Q: The target is a DUF3558 domain-containing protein from Amycolatopsis, with this sequence: MSALAAATVASLVACSGGGAADNNSSPSSSAPDASSSSADPSLKVPAPLPTQELLSDPCSALTDAQLADIGLAPPGKVSQGPPDLCGWSASTIPENRVNVGAVPQNKGGISDIYDQKAQQAYFQPVTVNGYPGVLAAADDLRSSGTCSLWVGITDQLAFTVVTMITTGQNKPKTCESAQKIGAAVVTHLKGAA

The starting minibinder is: MKREKTYEELRREALEELIRMIKREAVEEKGFTEEEVDEFLSTEEGFKELMQKLSFKMIQKLILIHAKFGDENFFKDFLEIAAEM

Computed backbone of the complex, before any changes:
Amino acid sequence: MSALAAATVASLVACSGGGAADNNSSPSSSAPDASSSSADPSLKVPAPLPTQELLSDPCSALTDAQLADIGLAPPGKVSQGPPDLCGWSASTIPENRVNVGAVPQNKGGISDIYDQKAQQAYFQPVTVNGYPGVLAAADDLRSSGTCSLWVGITDQLAFTVVTMITTGQNKPKTCESAQKIGAAVVTHLKGAA
Amino acid sequence: MKREKTYEELRREALEELIRMIKREAVEEKGFTEEEVDEFLSTEEGFKELMQKLSFKMIQKLILIHAKFGDENFFKDFLEIAAEM
């Protein structure tokens, strides 16, 4: 971070004088959370959820009753990764799709997503059924109906929900749909505990 | 150009683009040789090992392409296309 000195923009001088506490700019946009890894206590899960079923079969993430309630058609189809994902189509609009899977490649769980905040095209912290989550992706495809949700279920494991809702009245609600689906996955995992 | 591409054409293009991005990051940013990357991409184990060494951004891109175009042949097709490139 050598270039900080270039912050000789310490002409920043003005910085403190110019209303250093600019209301809008006291954002922690400098939150180079990238340097603070895995130990962020605000991202700890409230209680670790069981992981083995989801890791061995991502299509176990949602029960048939949950799929019916959400409007997704069973059976899911596993696509081998890494990570492995389960995909479902919407029952009435088959081109609308949802994918779910645990991402063990993120050994810090949800913290790994937060560490990459500066690299995300959007980043919106959310709580998913009491668990830490975030809407975030490297490319912003929400206007096209694609949304990515990440939910931490242990301090070392997160799962992702990717909604691809390209058709119909739910297209602008793709991120709401992702959160509803993520909440259902957490509900299922709580019941498996 | 003026016609709509088929699903299979779009899927193959997405896989080729992903492979190019993976190879470029591996060689230009992570210091692997092209031969080392080709060896990684020749097997499932090697690919999984390589992905652990790449940036998280690459994992995110893989997930999105996998979510859009994934099926039971995705991994097999990925490795076959990589061997051709």
């Amino acid at each position: 971070m050598s270039a900080l000195a270039a912050a000789t923009v310490a002409s920043l001088v003005a910085c403190s004088g110019g209303g250093a506490a600019d209301n809008n700019s006291s954002p922690s946009s400098s939150a180079p959370d990238a340097s603070s890894s895995s130990a962020d206590p605000s991202l700890k899960v409230p209680a670790p959820l069981p992981t083995q079923e989801l890791l061995s079969d991502p299509c176990s993430a949602l029960t048939d009753a949950q799929l019916a309630d959400i409007g997704l058609a069973p059976p899911g189809k596993v696509s081998q990764g890494p990570p492995d994902l389960c995909g479902w189509s919407a029952s009435t609009i088959p081109e609308n799709r949802v994918n779910v899977g645990a991402v063990p490649q993120n050994k810090g769980g949800i913290s790994d997503i937060y560490d990459q905040k500066a690299q995300q095209a959007y980043f919106q912290p959310v709580t998913v059924n009491g668990y830490p989550g975030v809407l975030a992706a490297a490319d912003d495809l929400r206007s096209s109906g694609t949304c990515s949700l990440w939910v931490g279920i242990t301090d070392q494991l997160a799962f992702t929900v990717v909604t691809m809702i390209t058709t119909g009245q739910n297209k602008p609600k793709t991120c709401e749909s992702a959160q509803k689906i993520g909440a259902a996955v957490v509900t299922h995992l709580k019941g498996a505990a | 150009m003026k016609r709509e591409k088929t699903y299979e054409e779009l899927r193959r293009e997405a896989l080729e683009e992903l492979i190019r991005m993976i190879k470029r990051e591996a060689v230009e940013e992570k210091g692997f040789t092209e031969e080392e990357v080709d060896e990684f991409l020749s097997t499932e184990e090697g690919f999984k090992e390589l992905m652990q060494k790449l940036s998280f951004k690459m994992i995110q891109k893989l997930i999105l392409i996998h979510a859009k175009f994934g099926d039971e042949n995705f991994f097999k097709d990925f490795l076959e296309i990589a061997a051709e490139m």

A: Every structure and outcome here is predicted, and none rests on measurement.

Q: Could Phe56His with His66Tyr give the binder a tighter hold on the target?

A: No, the predicted hold is looser. Binder His56 keeps the phenylalanine's packing against target Asn106, Ile113, Gln116 and Trp150, adding a hydrogen bond to Asn106. Tyr66 trades the histidine's hydrogen bonds to target Ser79 for bonding to the Gln80 backbone. This trial cannot separate their effects.

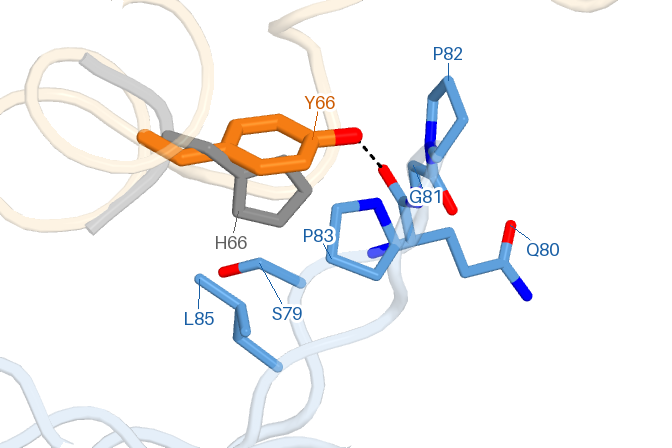
His66Tyr beside target Ser79, Gln80 and Leu85, with the old side chain gray, the new one orange and target residues blue. These views use one predicted model apiece and draw its polar contacts as dashes; a bond that most other predictions lack is treated as absent in the text.

Q: Would the Gln52Asp variant bind better or worse than the starting design?

A: Neither; it is predicted to bind about the same. The glutamine only grazes target Lys107, whereas aspartate forms a salt bridge with it, to no evident benefit.

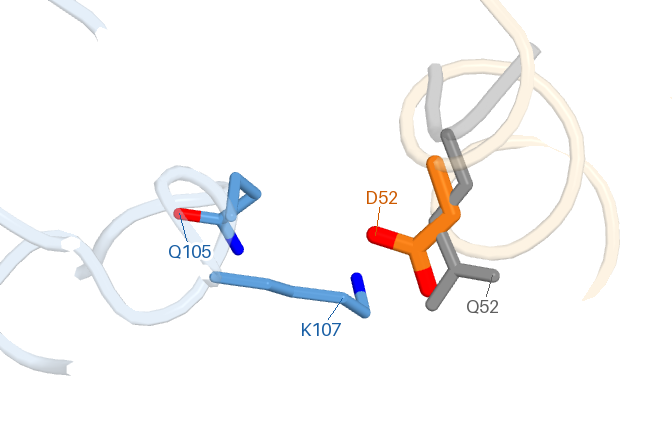
Gln52Asp with target Gln105 and Lys107.

Q: Does His66Tyr alone make the binder less effective?

A: Yes, it is less effective in the predictions. Tyrosine bonds to the target's Gln80 backbone but loses the hydrogen bonds to Ser79 and the packing against Ser79 and Leu85. Binder Asp71 also loses its backbone bond to target Ser79. The larger ring probably fits this polar site poorly.

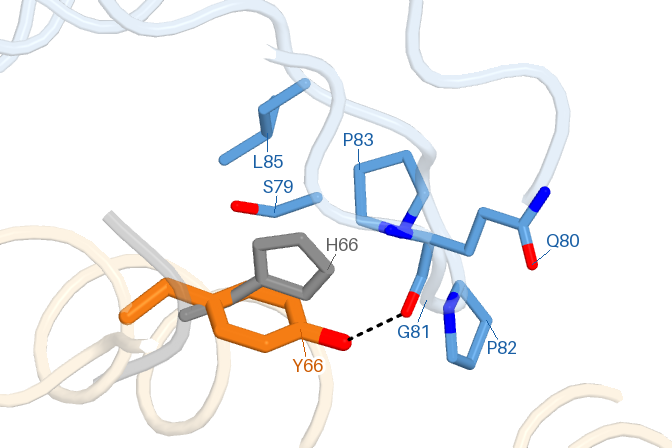
His66Tyr against the target's Ser79 to Pro83 stretch and Leu85.

Q: Do Phe47Val and Phe75Leu together cost any binding?

A: No, they gain predicted binding, and this becomes the best design so far. Both phenylalanines rest against target Pro82; Val47 stays there, while Leu75 meets target Gln80 and Gly81. Binder Gln52 and Gln60 gain packing against target Gln105 and Ala138, respectively. Smaller hydrophobic side chains may settle more easily around the Pro82 loop, though neither substitution can be credited alone.

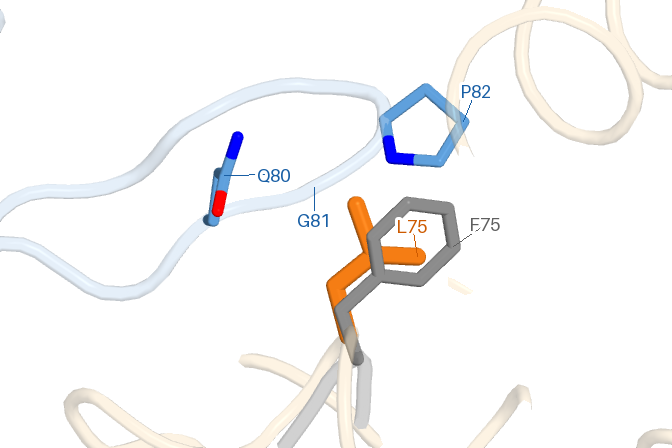
Phe75Leu beside target Gln80, Gly81 and Pro82.

Q: Does adding Phe56Leu and His66Arg to that design hurt binding?

A: Yes, it hurts modelled binding. Leu56 still touches target Ile113 and Gln116 but no longer Asn106 or Trp150. Arg66 retains hydrogen bonding to target Ser79 and bonds more widely along the neighboring backbone, yet loses packing against Ser79 and Gln80. Lost packing at either position may outweigh the added bonds.

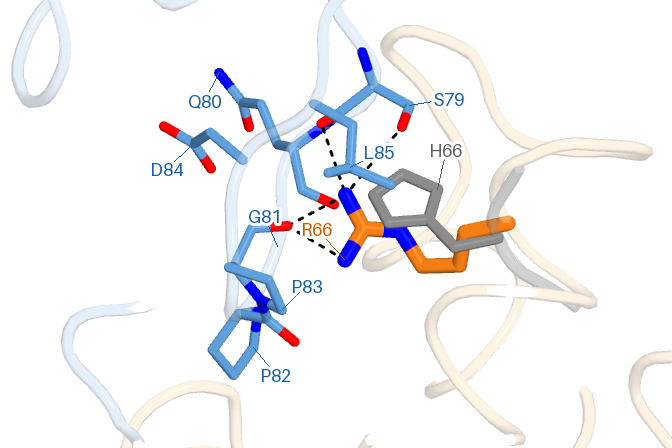
His66Arg with target residues Ser79 through Leu85.

Q: What happens to binding when the binder carries Glu44Pro and Gln52Asn?

A: It is expected to stay level. Glu44 only skims target Gln80, and proline makes no lasting contact. The shorter Asn52 gives up packing against target Gln105 and merely brushes it and Lys107, so neither original side chain seems essential.

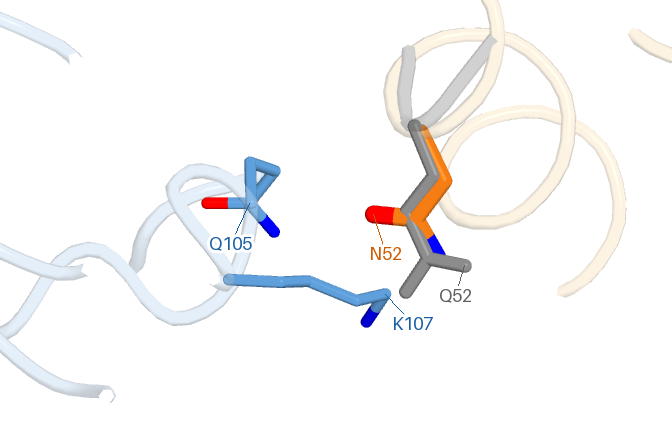
Gln52Asn near target Gln105 and Lys107.

Q: Could Lys61Gln with His66Phe tighten the hold?

A: No, the computed hold is far looser. Gln61 loses the salt bridge to target Asp139. Phe66 lies against target Ser79 and Leu85, but its ring cannot make histidine's hydrogen bonds. The binder also loses packing against target Ala138 and a backbone bond to Arg97. Either substitution, or both, could be responsible.

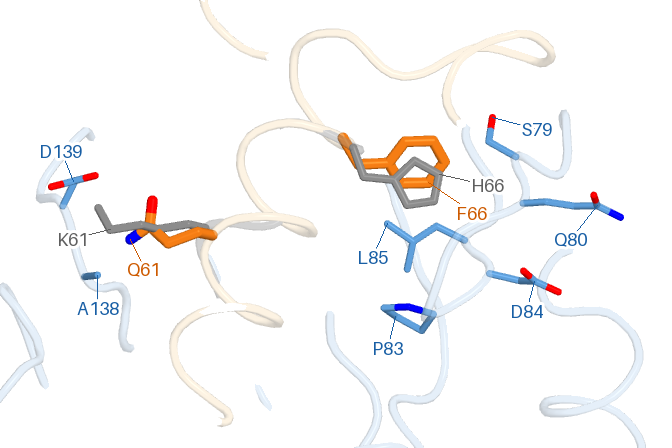
His66Phe and Lys61Gln with target Ser79, Leu85, Ala138 and Asp139.

Q: Would a variant with Lys68Met and Glu72Val bind better or worse than the best design so far?

A: About the same, by prediction. Like lysine, Met68 touches target Met164 and bonds through its backbone to Arg97. Binder position 72 hardly reaches the target either way. Nearby, Leu75 gains a backbone bond to target Gln80 while binder Asp71 loses its bond to Ser79.

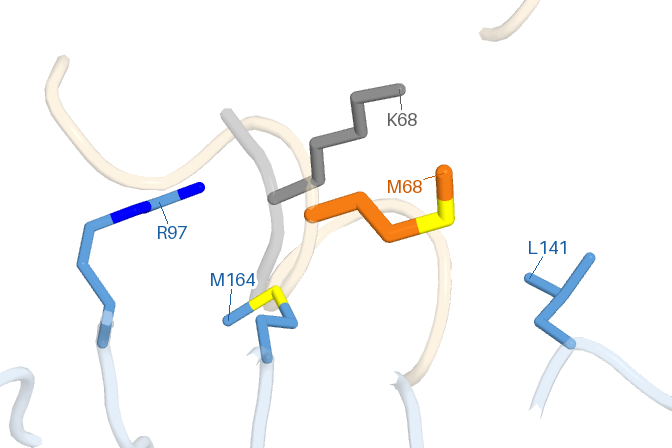
Lys68Met among target Arg97, Leu141 and Met164.

Q: Do Lys57Arg and Lys68Phe render the binder less effective?

A: No, it is modelled as equally effective. Arg57 largely loses lysine's contact with target Ala138. Phe68 keeps the contacts with target Arg97 and Met164 and adds Leu12 and Leu141, while the binder also picks up target Ala6 and Val13. The contacts do not explain why this extra packing brings no gain.

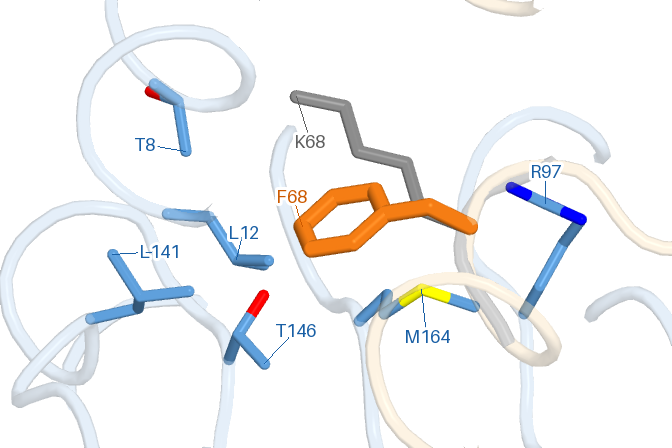
Lys68Phe with target Leu12, Arg97, Leu141 and Met164, the old binder superimposed on the new pose.

Q: Is there a cost in binding from Met51Arg with Leu75Ser?

A: Yes, some predicted binding is lost. Arg51 keeps methionine's contact with target Pro82 and adds a hydrogen bond to the Gly81 backbone. Ser75 bonds to the target's Gln80 backbone but gives up leucine's packing, and binder Val47 comes away from Pro82. This loop may prefer hydrophobic cover to extra hydrogen bonds.

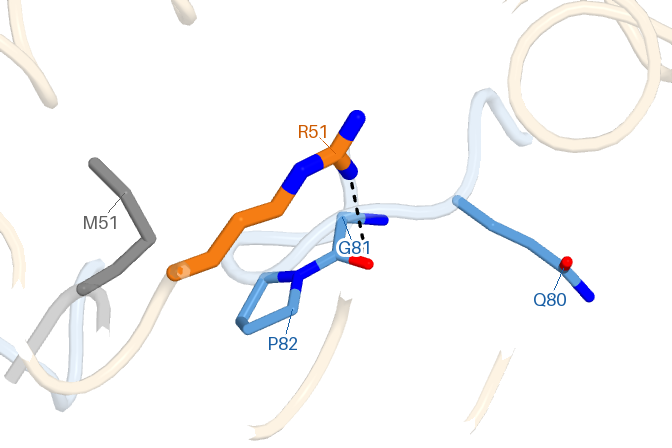
Met51Arg beside target Gln80, Gly81 and Pro82.

Q: Does Ile59Asn hurt binding?

A: No, it is predicted to help, and it joins Val47 and Leu75 in the best design so far. Isoleucine makes only glancing contact with target Val103 and Gln105, whereas asparagine hydrogen bonds to Gln105. Giving that amide a polar partner plausibly explains the gain, even though binder Ile63 loses contact with target Thr160.

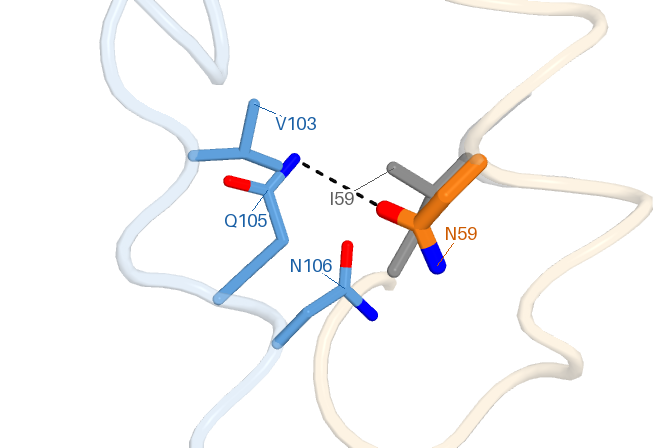
Ile59Asn with target Val103, Gln105 and Asn106.

Q: What happens to binding when that design carries Asp71Asn?

A: Predicted binding stays level. Both residues bond to target Ser79 through their backbone, which is probably why removing the charge matters little.

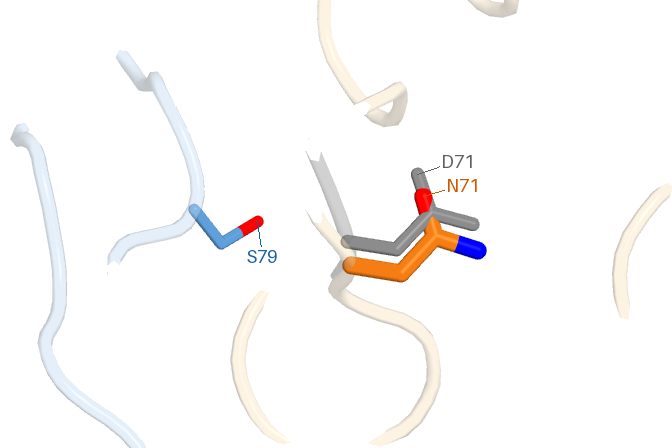
Asp71Asn next to target Ser79.

Q: Could Lys68Trp give a tighter hold?

A: No, the modelled hold stays similar. Tryptophan preserves the backbone bond to target Arg97 and the packing against Met164, which binder Ala67 now touches too. As with methionine and phenylalanine, a more hydrophobic side chain seems to offer little over lysine.

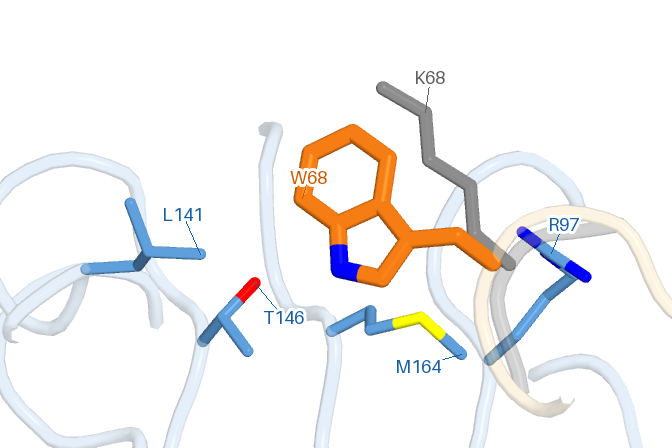
Lys68Trp among target Arg97, Leu141, Thr146 and Met164.

Q: Would the His66Asn variant bind better or worse than the best design so far?

A: Neither; the prediction is about the same. Asparagine makes fewer contacts than histidine but still hydrogen bonds to target Ser79 and the Pro83 backbone, and touches Leu85. Set against tyrosine, phenylalanine and arginine, this suggests that the site suits a compact side chain able to bond to Ser79.

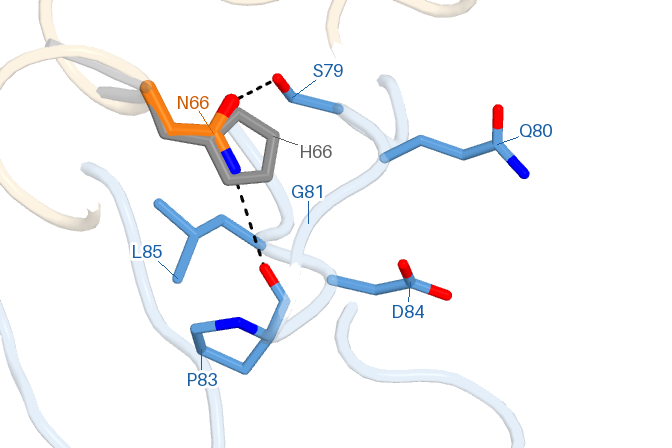
His66Asn with target Ser79, Gln80, Pro83 and Leu85.

Q: Does Lys61His make the binder less effective?

A: No, it is expected to be equally effective. The salt bridge to target Asp139 disappears, and histidine scarcely reaches Ala138 or Asp139. The bridge therefore looks dispensable, which points toward His66Phe in the earlier large loss with Lys61Gln, without proving it.

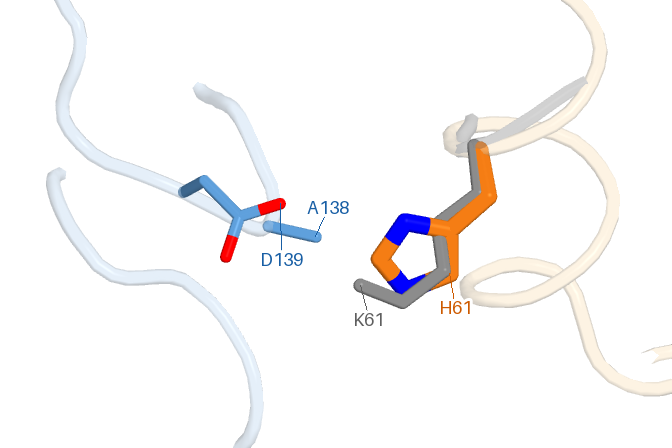
Lys61His near target Ala138 and Asp139.

Q: Does Gln60Phe cost anything in binding?

A: Yes, computed binding falls. Glutamine hydrogen bonds to target Gln120 and rests against Ala137 and Ala138. Phenylalanine gives these up to pack against target Ile113, Gln116, Gln120 and Trp150, while binder Phe56 loses Ile113 and Trp150. The two rings appear to compete for the same patch.

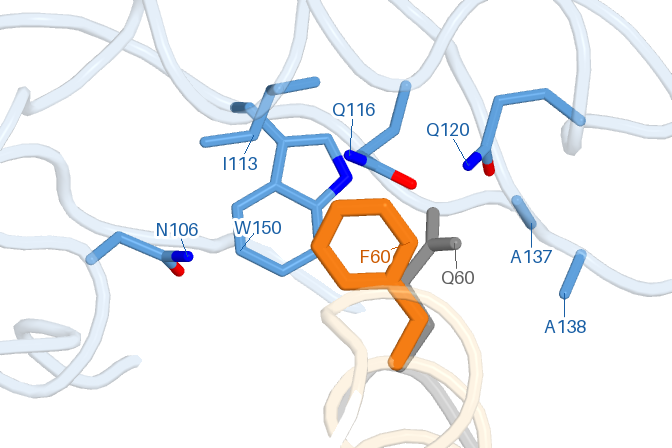
Gln60Phe with target Ile113, Gln116, Gln120, Ala138 and Trp150.

Q: Which design ranks best overall?

A: The one carrying Phe47Val, Ile59Asn and Phe75Leu, which is predicted to bind far better than the start, with a confidently modelled interface. Its sequence is: MKREKTYEELRREALEELIRMIKREAVEEKGFTEEEVDEFLSTEEGVKELMQKLSFKMNQKLILIHAKFGDENFLKDFLEIAAEM

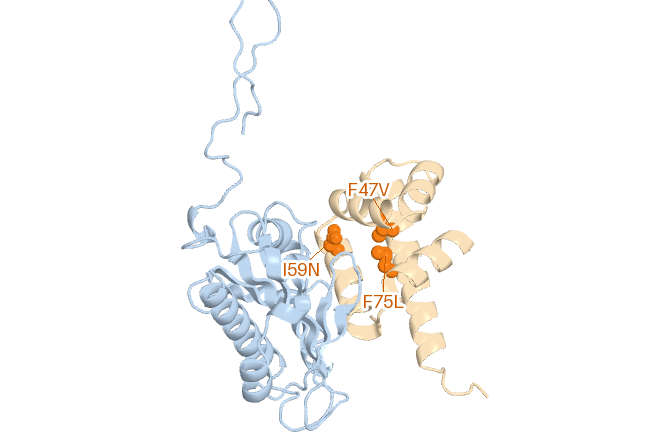
The final complex, with the target pale blue, the binder pale orange and the substituted Val47, Asn59 and Leu75 side chains as orange spheres.

Q: What does this target want from a binder?

A: The predictions favor an interface carried mainly by the binder's fourth helix. There, Phe56 and Ile63 cover the surface around target Trp150, and Ala67 sits against target Asn99 and Val162. Polar side chains lie between them: Asn59 for target Gln105, Gln60 for target Gln120, and histidine or asparagine at 66 for target Ser79. Around the target's Gln80 to Pro82 loop, they favor moderately sized hydrophobic residues, with binder Val47 and Leu75, tested as a pair, alongside Met51.

They disfavor tyrosine at binder position 66 and phenylalanine at 60. On evidence from paired substitutions only, they also argue against phenylalanine or arginine at 66, histidine or leucine at 56, and Arg51 with Ser75. Binder positions 44, 52, 57, 68, 71 and 72 tolerate the substitutions tried, and 61 accepts histidine. An added salt bridge or a bulkier side chain does not by itself improve predicted binding.